The target is the helix-turn-helix type 11 domain-containing protein from Hominifimenecus microfluidus.

Target sequence: MIDKDILKHIPYGRKNAKSRFAIAAEIGITERAFRSAIERLNKSGEILVIADQKAGGYFIPKLPEDRAYKEAYLRQGWSRVKEESKKLRAMAPERYAKKSKEVPGQLTLDLEGGANG

Starting antibody Fv, with each chain numbered sequentially: VH: EVQLVESGGDLVKPGGSLKLSCAASGFTFSSYVMSWVRQTPDKRLEWVATISDSGSRTYYPDTVKGRFTISRDNAKNTLYLQMSSLKSEDTAMYYCTRLGEGRPGAEDDRPYWGQGTSVTVSS VL: NIMMTQSPSSLAVSAGEKVTMNCKSSQSLFDDEDNINLLAWYQQKPGQSPKLLIYWASTRASGVPDRFTGSGSGTDFTLTISSVQTEDLAVYYCHQLGSYPYLTFGGGTKLEIK

Modelled complex:
Amino acid sequence: MIDKDILKHIPYGRKNAKSRFAIAAEIGITERAFRSAIERLNKSGEILVIADQKAGGYFIPKLPEDRAYKEAYLRQGWSRVKEESKKLRAMAPERYAKKSKEVPGQLTLDLEGGANG
Amino acid sequence: EVQLVESGGDLVKPGGSLKLSCAASGFTFSSYVMSWVRQTPDKRLEWVATISDSGSRTYYPDTVKGRFTISRDNAKNTLYLQMSSLKSEDTAMYYCTRLGEGRPGAEDDRPYWGQGTSVTVSS
Amino acid sequence: NIMMTQSPSSLAVSAGEKVTMNCKSSQSLFDDEDNINLLAWYQQKPGQSPKLLIYWASTRASGVPDRFTGSGSGTDFTLTISSVQTEDLAVYYCHQLGSYPYLTFGGGTKLEIK
């Protein structure tokens, strides 16, 4: 099954969230295959599918109703990126030690962490 | 209030057929995966069939595959189990269930069982 | 296809005693997305339909007394009743959701009160 065909089965709006087990059962695939397909779809950037245990599972955020939930999900994602950047710098200090003497235009992974500077 | 009411259980001879029904109320029936679970005389619980929300997909253990058909009519809020080629080992209490997907703290994932309908397969 | 094995098949105890029963699955029931175990315990009293006691291996369902404790992870799970009461006479079943929509139950543990 093509990943885009799975989107037809994802509920629209947080109040309609469904468990991955129910959605996978409707499609006829394993829940693991379902999770993998959602990860690929989210990485494509074409659509955002949110998994929220408190909501009951998976949904596509409905704007403006779900804006706060979408923003919280993205903030959590950026927080994980910031923490991973810190790990990479710690694992290879010799590679990143020179970043403290940065010349304008040099790439630094921690500069993209949103509002925290 | 969620209610699941089974009917159609009977005494049938081996090789016979029987159709069970389950009337659902108190929830949006078309939004839930439904299952049949049976309890044999020795008190073992055995899953029999599962049907997806829309009815487009059905799932069975090998013990009943090819003999039993689960179906649903979402307009009538009714779940069905068509049984054929019945054997003595199919003798059981048959429960209509909404067992949820493992999140029973939420109202929409709380498990519900009917009271059961009795099927006896005997010469 | 996940096989579920319960032990013992039956036991009899006096009121007030501690009871432990076990459930083993042929495959891990750990869910790495939500960090939970997809294992439930049901209680079935004589003449009644099964009633949920424990979900996610260790979380008590609403209205279940705190004498019921679920524990374990992966493939090995335990239900403990800390001080058995006469109304606890029932058959107890474990139930797995790891291969949903394919479901299986353990064979049950019958608890009798002397």

Every structure and outcome here is a computed prediction, not a laboratory measurement.

## Round 1

Heavy-chain Y59, in CDR-H2, rests against target A25 and hydrogen-bonds to its backbone. In what direction, if any, would Y59I move predicted binding?

Sharply downward, so the starting design remains the template, the best design so far. No reliable pose emerges. Isoleucine probably lacks the reach, and cannot supply tyrosine's hydrogen bond.

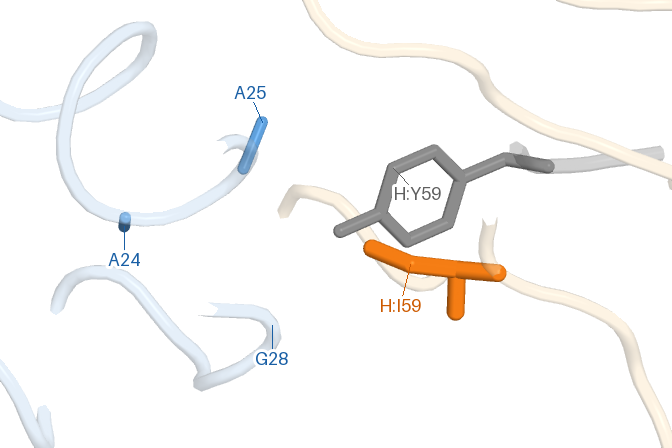
Heavy-chain Y59I near target A24, A25 and G28, with the old side chain gray, the new one orange and target residues blue. Each close-up shows one of several predicted models, with close polar atoms joined by dashes; the description keeps to bonds found in a majority of the models.

## Round 2

Heavy-chain S31, in CDR-H1, only grazes target K18. Is predicted binding gained or reduced with S31R?

Gained, and the mutation joins the template. The arginine hydrogen-bonds to the backbone of target A17. Reaching this loop may help in the present setting, though one variant cannot establish that arginine is needed.

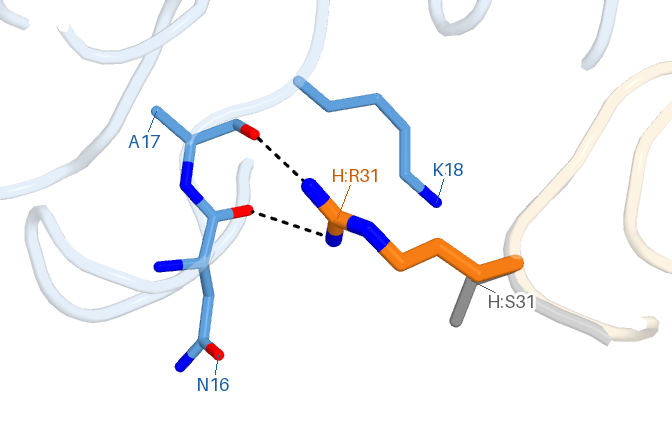
Heavy-chain S31R beside target N16, A17 and K18.

## Round 3

Heavy-chain R57, in CDR-H2, lies against target E26, I27 and G28 and hydrogen-bonds to the I27 backbone. If R57N were the only difference from the template, would modelled binding remain the same?

No, it would increase, and N57 is carried forward. Asparagine hydrogen-bonds to the backbone of target A25 and E26, suggesting that a compact amide suits this helix end. Heavy-chain R103 also gains contacts with target S19 and G56 and no longer crowds the like-charged target R20, which may contribute.

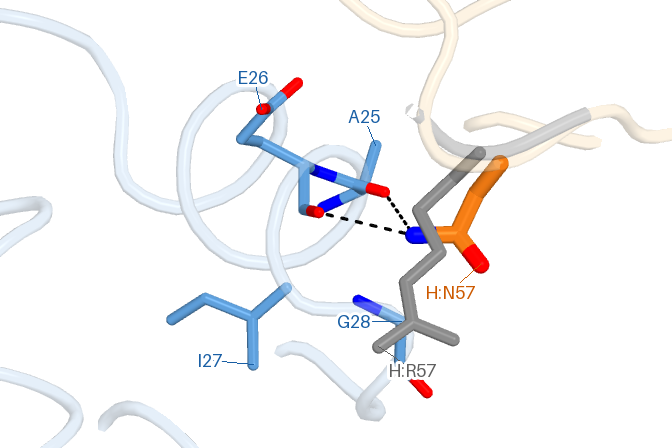
Heavy-chain R57N with target A25, E26, I27 and G28.

## Round 4

Light-chain E33, in CDR-L1, forms salt bridges with target R20 and R35, hydrogen-bonds to target Y58, and nestles against them. Is E33D positive, negative or null for predicted affinity?

Strongly negative, most likely, so E33 stays. The complex cannot be placed with confidence. Aspartate keeps the charge but is one carbon shorter, so reach seems to matter here.

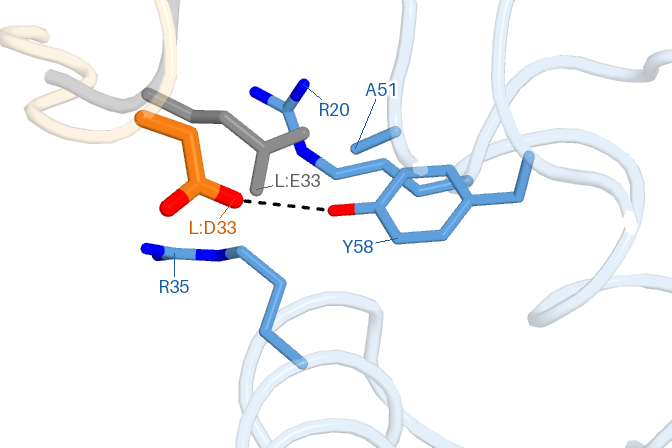
Light-chain E33D among target R20, R35, A51 and Y58.

## Round 5

Heavy-chain Y59 still leans on target A25 and bonds to its backbone. Is Y59R expected to enhance or reduce affinity?

It is expected to reduce it greatly, and the template stands. Again there is no trustworthy pose. Arginine is long and can donate hydrogen bonds, but a flexible, charged chain is probably a poor substitute for a rigid ring.

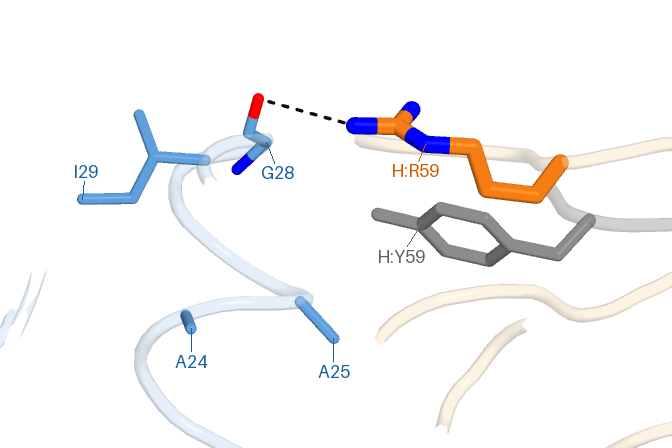
Heavy-chain Y59R near target A24, A25, G28 and I29.

## Round 6

Light-chain E33 links target R20, R35 and Y58. With E33T, is modelled binding tightened or loosened?

Loosened, by the look of it, and the mutation is dropped. Threonine touches target R20 and R35 and hydrogen-bonds to R35, but the salt bridges and the Y58 contact vanish. Light-chain D32 also loses its salt bridge to target R35. The site appears to want both length and negative charge, though the contacts do not explain why aspartate fares worse than threonine.

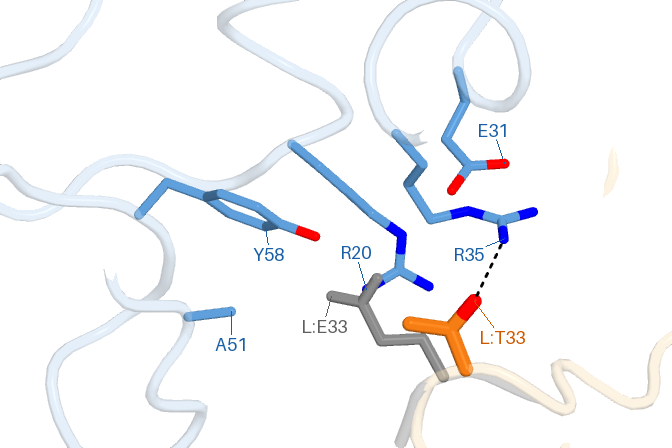
Light-chain E33T with target R20, E31, R35 and Y58.

## Round 7

Light-chain I36, in CDR-L1, makes no lasting contact with the target. Which way, if any, would I36L move predicted binding?

It stays about level, and the template keeps I36. Leucine just brushes target Q53, while heavy-chain R103 slips off target S19. Swapping similar hydrophobic residues at the rim probably changes too little to matter.

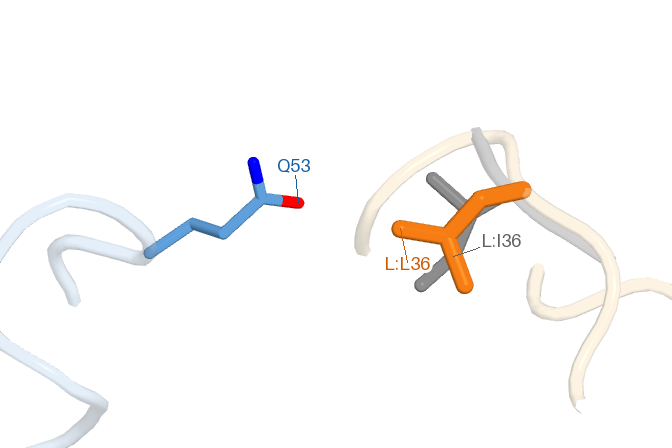
Light-chain I36L near target Q53.

## Round 8

Heavy-chain D53, in CDR-H2, forms a salt bridge with target K18 and a backbone hydrogen bond with target E26, whose negative charge lies close by. Does the model show binding gained or reduced with D53Y?

Gained, so Y53 enters the template. The ring lies across target K18, A22 and E26, and the backbone bond survives. Heavy-chain R31 now makes a backbone hydrogen bond with target K18, near its like charge. Broader packing, perhaps with relief of repulsion from target E26, seems to outweigh the lost salt bridge.

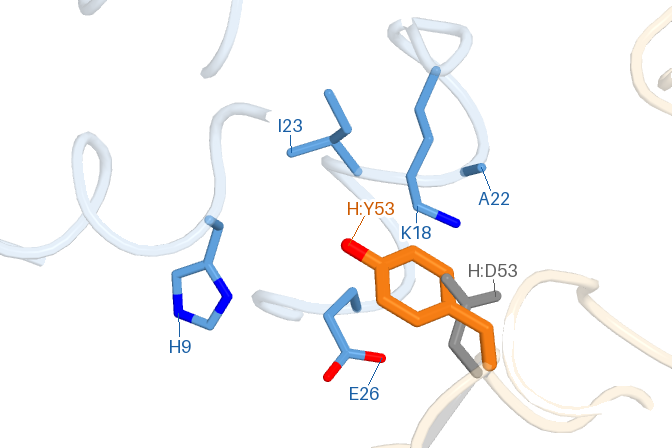
Heavy-chain D53Y with target H9, K18, A22, I23 and E26.

## Round 9

Heavy-chain Y53 now covers target K18, A22 and E26. With Y53S as the only change, would predicted binding remain the same?

No, it would decrease, and Y53 is retained. Serine hydrogen-bonds to target K18 and keeps the backbone bond to E26, but the packing is gone. Since serine is also neutral, the ring's bulk probably supplies an advantage beyond removing aspartate's charge.

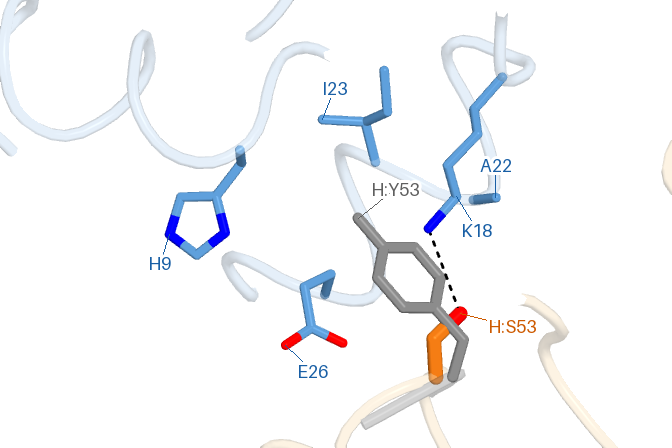
Heavy-chain Y53S beside target K18, A22 and E26.

## Round 10

Light-chain D34, in CDR-L1, pairs with target R20 through a salt bridge and touches target Q53. Would D34E rate as positive, negative or null for predicted affinity?

Null, most likely, leaving the template unchanged. Glutamate keeps the contact with target Q53 but loses the salt bridge. That bridge may be dispensable because light-chain D31 and E33 already engage target R20.

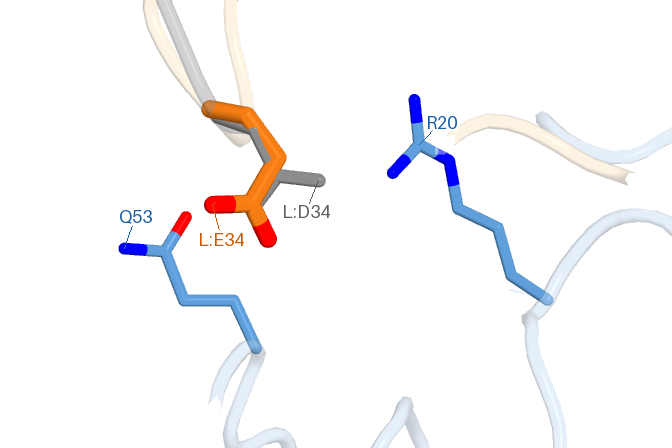
Light-chain D34E with target R20 and Q53.

## Round 11

Heavy-chain R103, in CDR-H3, rests on target Q53 and G56. Is R103K expected to be affinity-enhancing or affinity-reducing?

It is expected to be neither, and R103 remains. Lysine holds no consistent target contact, which suggests that the arginine's packing contributes little.

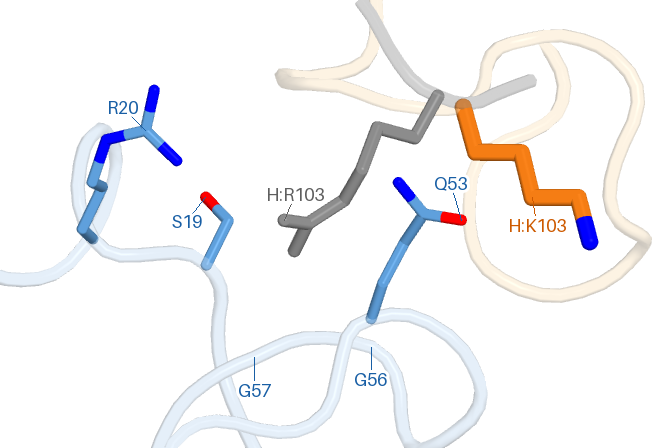
Heavy-chain R103K near target S19, R20, Q53 and G56.

## Round 12

Light-chain D31, in CDR-L1, forms a salt bridge with target R20 and sits near the like-charged target E31. Does light-chain D31E tighten or loosen binding in the prediction?

It appears to loosen it, so aspartate stays. The salt bridge and the nearby like charge persist, but light-chain E33 stops packing against target Y58, and light-chain D34 leaves target Q53. The extra length may nudge the loop's other residues out of place.

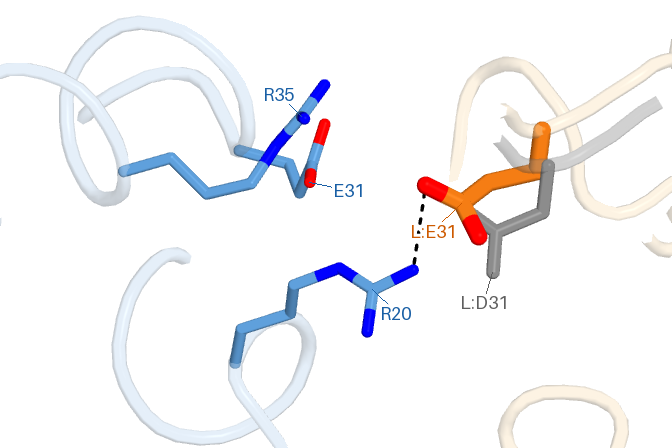
Light-chain D31E with target R20, E31 and R35.

## Round 13

Heavy-chain S52, in CDR-H2, touches and hydrogen-bonds to target E26. In what direction, if any, would S52N shift computed binding?

Steeply downward, and the template keeps S52. Asparagine bonds to both the side chain and backbone of target E26, yet heavy-chain S56 loses its own hydrogen bonds to that residue. The larger side chain probably disrupts the snug group of serines around the glutamate.

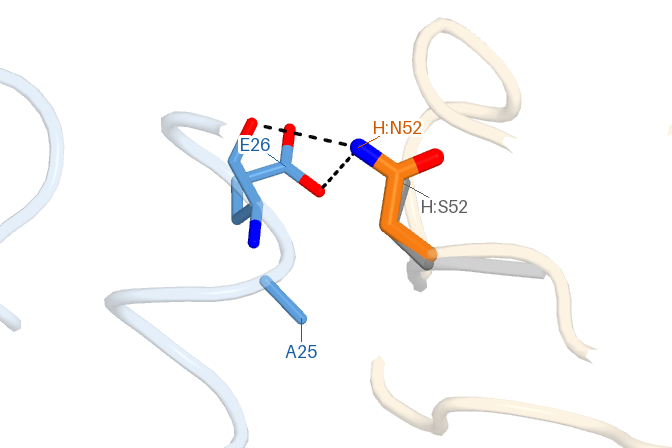
Heavy-chain S52N beside target A25 and E26.

## Round 14

Heavy-chain Y59 provides packing and a hydrogen bond at target A25. Is predicted binding gained or reduced with Y59G?

Greatly reduced, so tyrosine stays. Glycine makes no stable target contact, and a new touch between heavy-chain S52 and target A25 does not compensate. Together with isoleucine and arginine, this points to a need for tyrosine's ring, its hydroxyl or both.

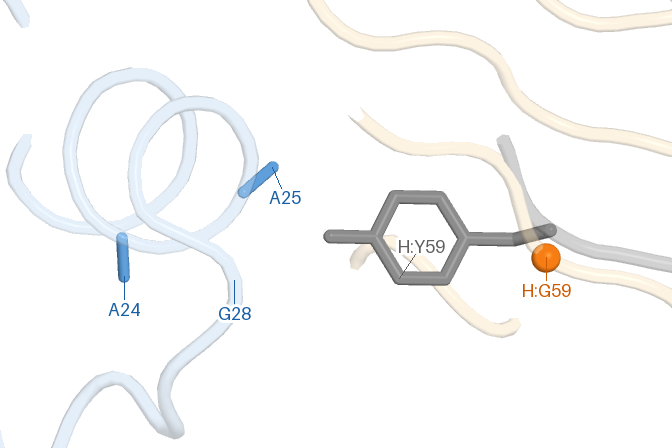
Heavy-chain Y59G near target A24, A25 and G28.

## Round 15

Heavy-chain R31 makes a backbone hydrogen bond with target K18, close to that lysine's positive charge. If R31S restored the original serine, would modelled binding remain the same?

Yes, roughly the same, and the template retains R31. Serine keeps the backbone bond without the like-charge pairing. Arginine's earlier advantage seems to depend on context, and may have faded once heavy-chain N57 and Y53 arrived.

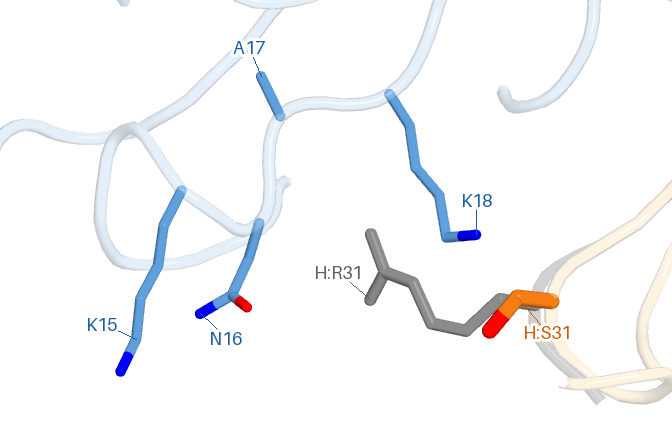
Heavy-chain R31S with target K15, N16, A17 and K18.

## Round 16

Light-chain Y100, in CDR-L3, sits against target F21. Is Y100F positive, negative or null for predicted affinity?

Most likely null, and Y100 is kept. Phenylalanine meets target F21 too, so the ring probably does the work and the hydroxyl adds little.

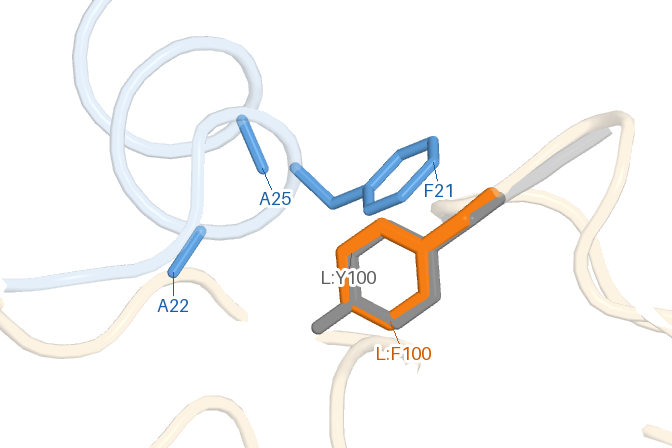
Light-chain Y100F beside target F21, A22 and A25.

## The resulting design

The best design carries heavy-chain S31R, R57N and D53Y. It has a confidently modelled interface and is predicted to bind far better than the start.

Final sequence: VH: EVQLVESGGDLVKPGGSLKLSCAASGFTFSRYVMSWVRQTPDKRLEWVATISYSGSNTYYPDTVKGRFTISRDNAKNTLYLQMSSLKSEDTAMYYCTRLGEGRPGAEDDRPYWGQGTSVTVSS VL: NIMMTQSPSSLAVSAGEKVTMNCKSSQSLFDDEDNINLLAWYQQKPGQSPKLLIYWASTRASGVPDRFTGSGSGTDFTLTISSVQTEDLAVYYCHQLGSYPYLTFGGGTKLEIK

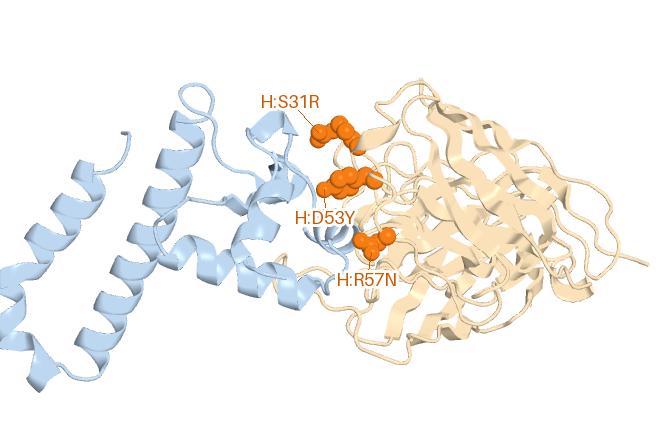
The whole final complex, with the target pale blue, the binder pale orange and side chains that differ from the start as orange spheres.

## What this target wants

Around target A22, A25 and E26, the predictions favor a closely fitted heavy-chain CDR-H2. That means a small serine at 52, working with S54 and S56 to hold target E26, a packing ring at 53, a compact amide at 57 and tyrosine at 59.

At target R20 and R35, they favor light-chain acids of particular lengths: aspartate at 31 and glutamate at 33, which also reaches target Y58. Against target F21, either tyrosine or phenylalanine serves at light-chain 100. Heavy-chain 31 and 103 and light-chain 34 and 36 appear more tolerant of the substitutions tried.

The predictions argue against replacing heavy-chain Y59, enlarging heavy-chain S52, shrinking heavy-chain Y53, shortening light-chain E33 or lengthening light-chain D31. At the key positions, keeping the charge or adding a hydrogen bond does not seem enough unless the side chain also fits.